# Mutating a minibinder against MazF

The target is the transcriptional modulator of MazE/toxin, MazF, from the Terrabacteria group.

Target sequence: MVQSGDIVLIRFPQTNLKEGKLRPALVVANSPHGNEDVLLALISSRIYQTVKGFDIIIKTSDDDYIISGLKVDSVIRLGRLVTIESSIINARLGSISQERLKQVRKNLINWLKIE

Starting binder: NKIIEILVKLLKKASGNVEKVEYFVNYALRLVAKRIEDDDDDSEDLIVYADYLQFRFKRYKKYVKKGDKKNSEIVFEQIVFIFEPILKKILGNQ

The predicted pose of the binder on its target:
Amino acid sequence: MVQSGDIVLIRFPQTNLKEGKLRPALVVANSPHGNEDVLLALISSRIYQTVKGFDIIIKTSDDDYIISGLKVDSVIRLGRLVTIESSIINARLGSISQERLKQVRKNLINWLKIE
Amino acid sequence: NKIIEILVKLLKKASGNVEKVEYFVNYALRLVAKRIEDDDDDSEDLIVYADYLQFRFKRYKKYVKKGDKKNSEIVFEQIVFIFEPILKKILGNQ
């Protein structure tokens, strides 16, 4: 069972209708009604994709980098969201700190203007 | 699958013993190499899993050598996290 703050490997959809590749993603939220749906945000190693002031970078120098299980500096792409059943999650890589998860949630709330 | 469960249990028991952990890591990597040689449809995903496994074992050795028990235990759990899916993909039918 996965929890908010977990980093997982999943096959993320591509826009060209081809099967996506396995990519890391952050579990942002679980379903509030106890089904197995999870909200994921894509994680990318392409730092140039960062939307400044919105996306969140995990650097190899950060305190929660080791527990994340990531290999390189990475960006949590908060505009690249998908809802999936947790049963299709291929592997768990690690997790982020509670501090970083709070920042992720804050940035998403501000984006959606839900206050 | 009983053989996957046994292998995962044995890996978990090897925690703290780099040579035993290396045995299981190399076992999984050899299985991936064989599957890639067979040009199976799954080979691209297995390459991703193998990259994570190899990277994590290198990091594990580093932390054990430094005597960093906290980080070596964290990374060991990450090795287990990727070891089981590799075995399921190669040895399982699920």

All structures and binding changes here are computed predictions, not experimental observations.

## Trial 1: E44Q+F81Y+I82P

Problem: Is E44Q+F81Y+I82P predicted to improve on the parent sequence, currently the starting binder?

Solution: No, it is a large step backward, with no reliable binding position. In the parent, binder F81 lies against target R92, I82 grazes target A91, and E44 has no stable partner. Proline may disrupt binder helix 4, though its effect is not isolated.

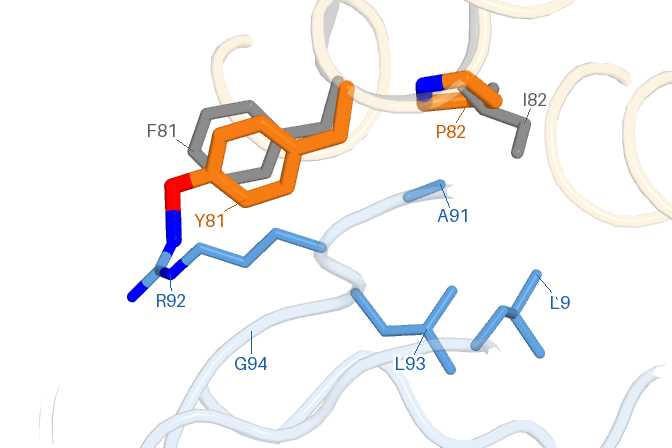
F81Y and I82P near target A91, R92 and L93, with old side chains gray, new ones orange and target residues blue. In every panel, a dashed line is a polar contact in that particular model; only those that persist from model to model count as bonds in the text.

## Trial 2: Y52F+F55W+Q78R

Problem: Predict the consequence of Y52F+F55W+Q78R for target engagement.

Solution: Probably much weaker engagement; the model cannot place the binder confidently. In the parent's helix 3, Y52 nestles against target L9, K71 and L93, and F55 against target K71. Binder Q78 hydrogen-bonds to the backbone of target I66 and I67, an arrangement the longer, charged arginine may not reproduce.

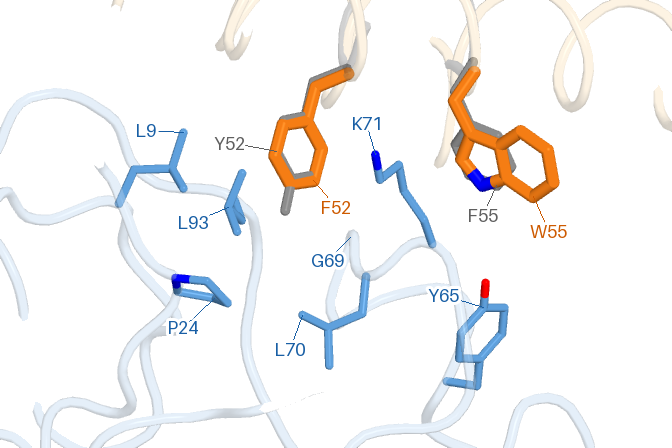
Y52F and F55W beside target L9, K71 and L93.

## Trial 3: F81L

Problem: Would you keep the F81L variant or drop it?

Solution: Either way; predicted binding stays about the same, and the parent stands. Leucine rests on target R92 as phenylalanine does, suggesting that this contact needs no aromatic ring.

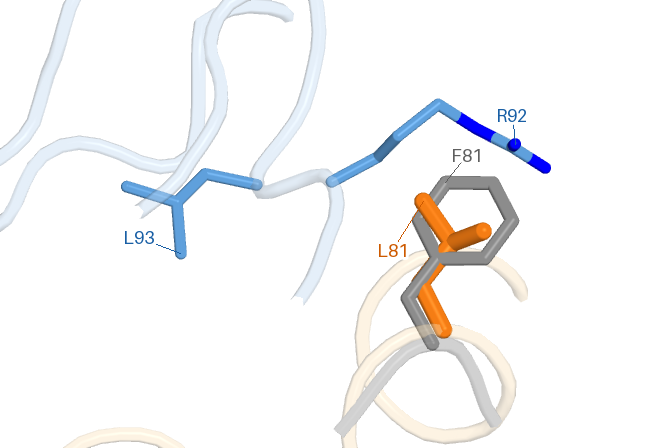
F81L beside target R92 and L93.

## Trial 4: D45A+F81W+Q94N

Problem: Would D45A+F81W+Q94N make the binder better?

Solution: Probably not; it looks unchanged, so the parent stays. Alanine gives up binder D45's salt bridge to target R11 and most of its contact with target L22, but binder E44 takes over the bridge. Binder W81 extends beyond target R92 to L93 and G94, while binder position 94 remains unengaged. Gains and losses may cancel.

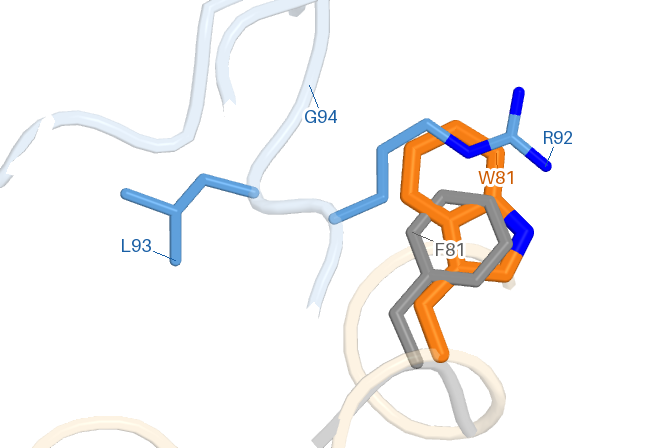
F81W beside target R92, L93 and G94.

## Trial 5: I74L+Q78E+P85N

Problem: Is I74L+Q78E+P85N expected to be an improvement on the parent sequence?

Solution: No, it is a major setback, leaving the binding mode uncertain. In the parent, I74 covers target I66 and I67, and P85 meets target A91. Glutamate at binder position 78 cannot donate hydrogen bonds as glutamine does, one plausible cause among these changes.

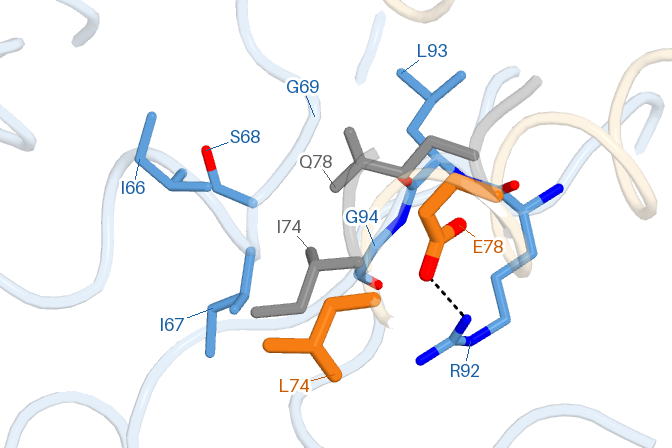
Q78E and I74L near target I66, I67 and L93.

## Trial 6: D45A+R59Q+F81W

Problem: What should D45A+R59Q+F81W do to target engagement?

Solution: Probably weaken it greatly, as no dependable complex emerges. Binder R59 in the parent hydrogen-bonds to target Y65 and leans on target Y65 and I66. Since D45A and F81W are tolerated in trial 4, suspicion falls on R59Q, at least in this combination.

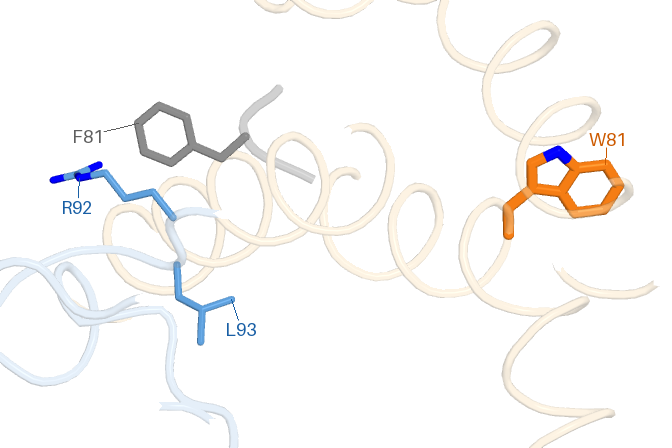
F81W beside target R92 and L93, with the variant superposed on the parent's pose.

## Trial 7: N71F+I74W+V75T

Problem: Would you keep or drop N71F+I74W+V75T?

Solution: Drop it; predicted binding suffers badly, and the binder's placement is unclear. In the parent, N71 and V75 brush target I66, while I74 sits against target I66 and I67. Two bulky rings may overcrowd this short target helix.

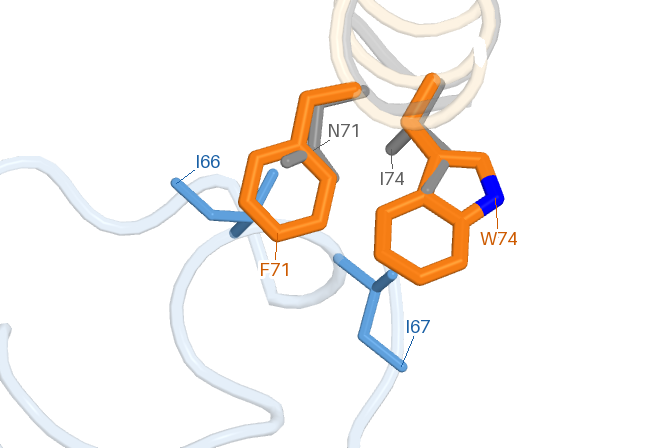
I74W and N71F beside target I66 and I67.

## Trial 8: D45N+Q78N+I82M

Problem: Would D45N+Q78N+I82M improve the binder?

Solution: Probably not; it looks far worse, without a trustworthy docked structure. D45N removes the charge that pairs with target R11, and I82M alters a marginal contact with target A91. Q78N retains an amide but shortens its reach, perhaps too much for the backbone of target I66 and I67.

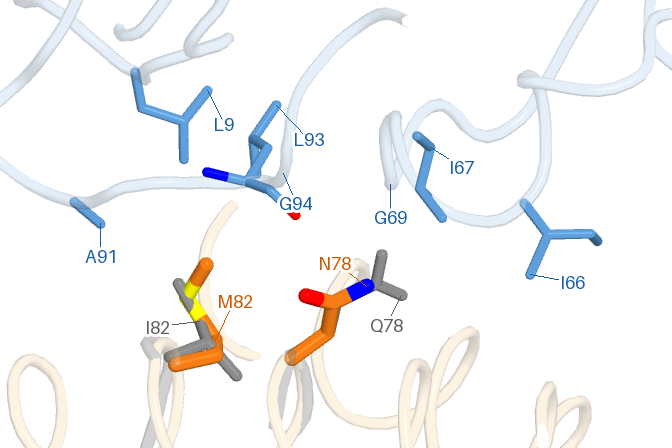
Q78N and I82M near target I66, I67 and A91.

## Trial 9: E44W+D45L+R56V

Problem: Is E44W+D45L+R56V predicted to beat the parent sequence?

Solution: No, it falls far behind and finds no convincing fit. Both binder acids able to pair with target R11 disappear. So does binder R56, which lies along target L93 and hydrogen-bonds to its backbone. Either loss could contribute.

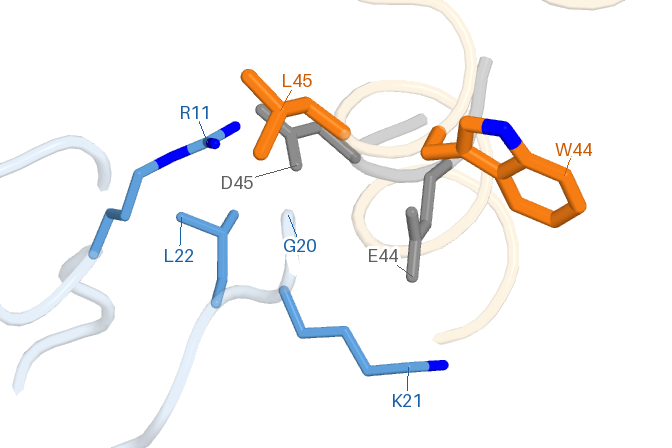
D45L and E44W near target R11, K21 and L22.

## Trial 10: Y52R

Problem: Predict how Y52R affects target engagement.

Solution: Probably much weaker engagement; this mutation alone leaves the complex poorly defined. Binder Y52 lays its ring among target L9, L93 and K71. Arginine likely fails because it puts a positive charge between leucines and beside a lysine.

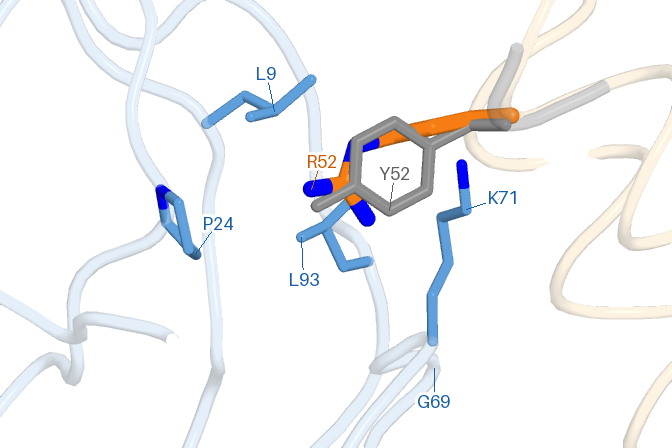
Y52R among target L9, K71 and L93.

## Trial 11: I74K+Q78Y+F81K

Problem: Should I74K+Q78Y+F81K be kept or dropped?

Solution: Drop it; modelled binding deteriorates sharply, with no credible orientation. The lysines replace binder groups that contact hydrophobic target I66 and I67 and positive target R92, both plausibly poor neighbors for a positive charge. Q78Y also removes the amide that bonds to the target backbone.

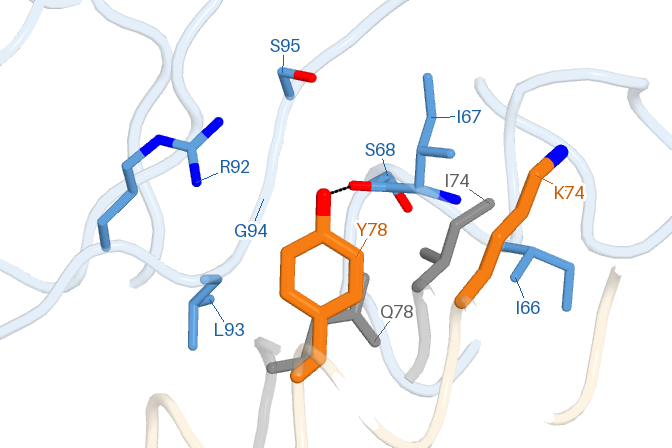
Q78Y and I74K near target I66, I67 and L93.

## Trial 12: R56F

Problem: Would R56F make the binder better?

Solution: Probably, yes, by a wide margin, and it becomes the parent sequence. Binder F56 gives up arginine's hydrogen bond to target L93 but presses against both that leucine and target G69. Binder Q78 now bonds to the backbone of target L93 as well, binder Y49 reaches target A91, and binder F55 reaches target L70. The flat ring seems to fit beside the glycine and let the surrounding interface settle closer.

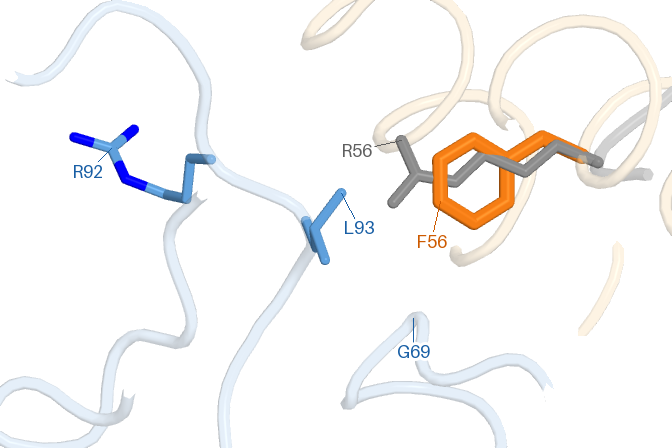
R56F beside target G69, R92 and L93.

## Trial 13: D51N+F56I+Y63W

Problem: Is D51N+F56I+Y63W a predicted improvement on the new parent sequence?

Solution: No, it is a large step backward. Binder N51 still skims target K71 and W63 still meets target I66, but I56 loses hold of target G69 and L93. Binder F55, R59 and Q78 also lose contacts with target L70, I66 and L93, respectively. Hydrophobicity alone seems insufficient at binder position 56; isoleucine may lack the reach.

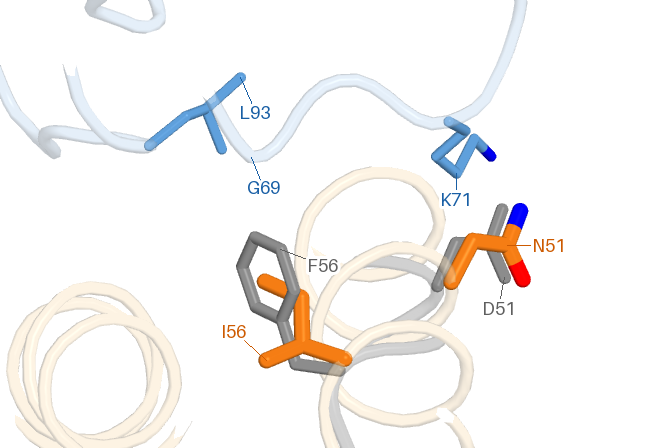
F56I and D51N near target G69, K71 and L93.

## Trial 14: Y49M+R59Q+F81W

Problem: Predict the consequence of Y49M+R59Q+F81W for target engagement.

Solution: Probably stronger engagement, making this the parent sequence. Binder M49 retains target L22 but leaves target L9 and A91. Binder Q59 loses the bond to target Y65 and only grazes target I66, while W81 adds target L93 to its contact with R92. The larger ring may help, but these mostly reduced contacts do not fully explain the gain. Despite trial 6, binder R59 appears dispensable in this setting.

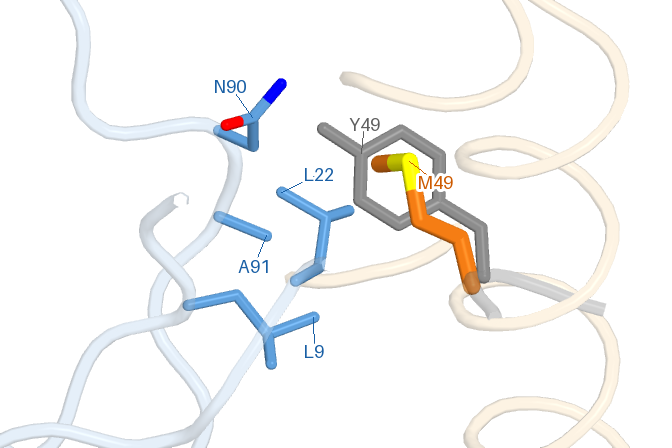
Y49M near target L9, L22 and A91.

## Trial 15: W81Y

Problem: Would you keep the W81Y variant or drop it?

Solution: Drop it; predicted binding suffers. Tyrosine holds target R92 but no longer reaches target L93, and binder Q78 loses its bond to that leucine's backbone. This single mutation suggests that tryptophan's broader ring supports both interactions.

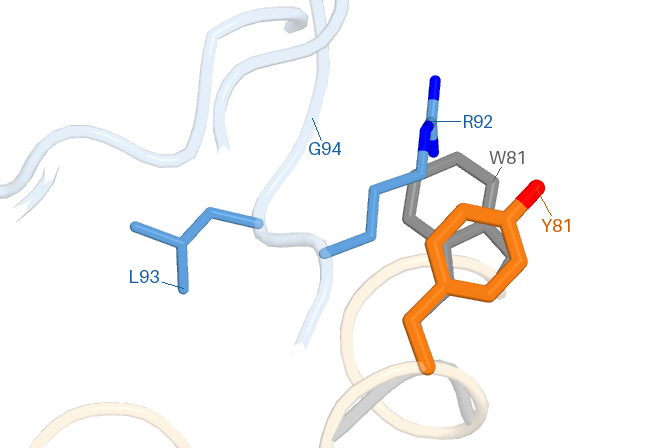
W81Y beside target R92, L93 and G94.

## Trial 16: Q59E+N71A+Q78M

Problem: Would Q59E+N71A+Q78M give a better binder?

Solution: Probably not; it looks much worse. Binder E59 loses a faint contact with target I66, while A71 preserves one. Binder M78 lies against target I67 and G69 but cannot replace glutamine's hydrogen bonds to the backbone of target I66, I67 and L93. That is the likeliest cost.

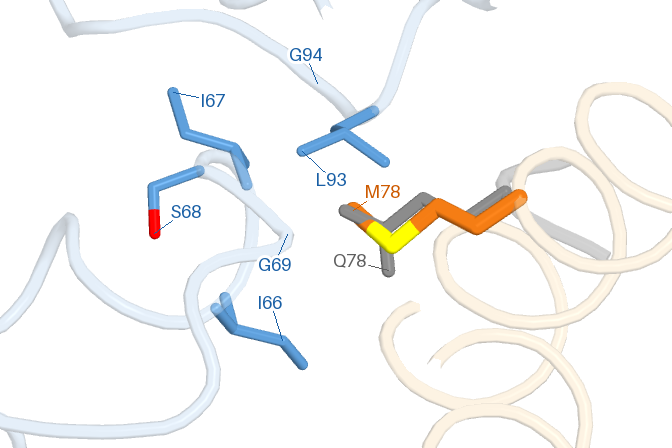
Q78M among target I66, I67, G69 and L93.

## Trial 17: D45N+M49Y+F55M

Problem: Is D45N+M49Y+F55M predicted to surpass the parent sequence?

Solution: No, it is far worse. Binder N45 trades the salt bridge with target R11 for backbone hydrogen bonds to target G20 and L22, and binder K89 now sits close to the like-charged target R11. Binder Y49 gains a bond to target N90, but M55 loses target L70 and binder I74 loses target I66. The new bonds apparently cannot offset poorer charge pairing and packing.

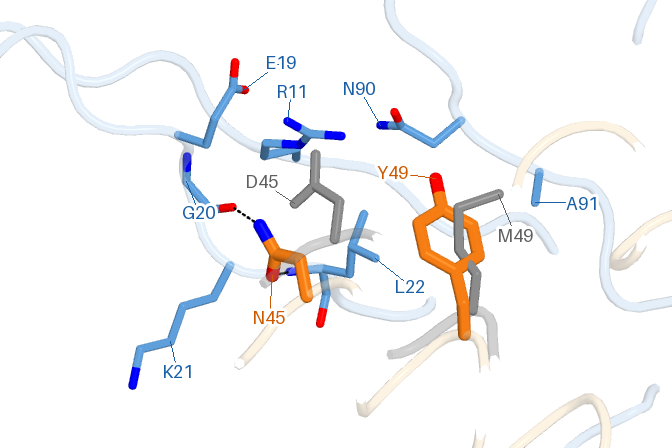
D45N and M49Y near target R11, G20, L22 and N90.

## Trial 18: D51Q+F56T+I74W

Problem: How should D51Q+F56T+I74W change target engagement?

Solution: Probably weaken it severely; the model settles on no reliable arrangement. D51Q removes a negative charge near target K71, F56T removes the ring against target G69 and L93, and I74W may crowd target I66 and I67. Their contributions cannot be separated.

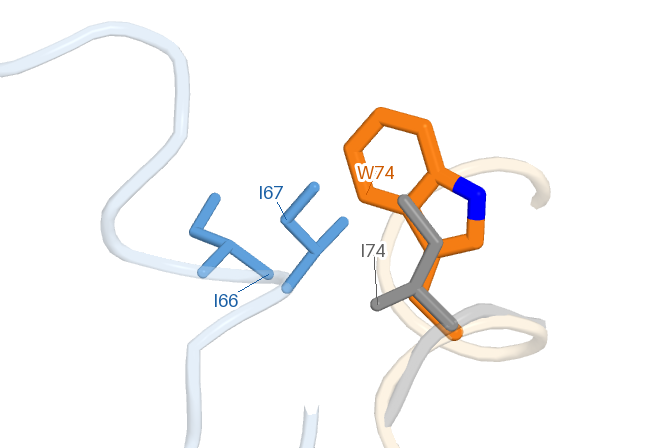
I74W beside target I66 and I67.

## Trial 19: L10K+D39H+E77K

Problem: Would you keep or drop L10K+D39H+E77K?

Solution: Keep it; predicted binding improves, and it becomes the parent sequence. These binder positions, in helix 1, a loop and helix 4, have no lasting contact with the target before or after. The contacts therefore do not explain the gain.

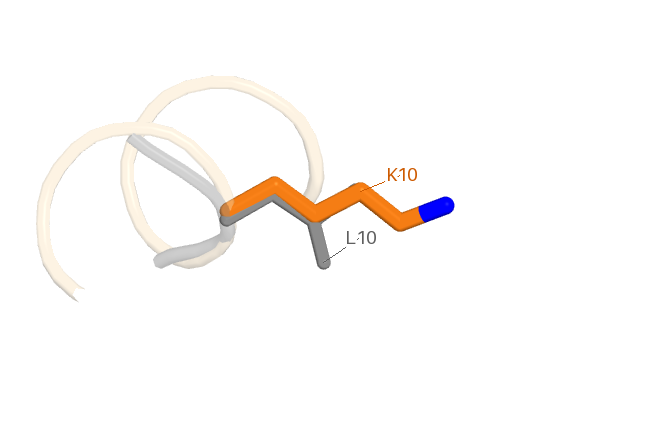
L10K, with no target residue close enough to be drawn.

## The resulting design

The best design combines trials 12, 14 and 19 as L10K+D39H+Y49M+R56F+R59Q+E77K+F81W. It is predicted to bind far better than the starting binder, with a confidently modelled interface.

Final binder: NKIIEILVKKLKKASGNVEKVEYFVNYALRLVAKRIEDHDDDSEDLIVMADYLQFFFKQYKKYVKKGDKKNSEIVFKQIVWIFEPILKKILGNQ

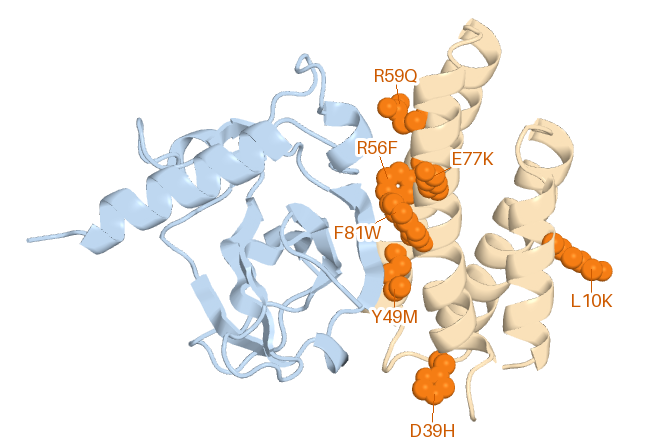
The whole final complex, with the target pale blue, the binder pale orange and side chains that differ from the start as orange spheres.

## What the predictions favor

The predictions favor aromatic binder residues around target L93: Y52 against target L9 and K71, F56 against target G69, and W81 against target R92. Single mutations support each choice. Binder Q78 supplies an amide for the backbone of target I66, I67 and L93; every variant replacing it fares much worse, though always alongside other mutations.

Around this center, the favored design uses binder F55 against target L70 and K71, and Y63, N71 and I74 around target I66. Binder V48 and M49 cover target L22, and P85 meets target A91. Acidic binder D45 and D51 form salt bridges with target R11 and K71, respectively.

The predictions argue against arginine at binder position 52 and tyrosine in place of W81. With less certainty, because the mutations come in groups, they also discourage short branched side chains at binder position 56, tryptophan or lysine at 74, proline at 82, and leaving target R11 without an acidic partner.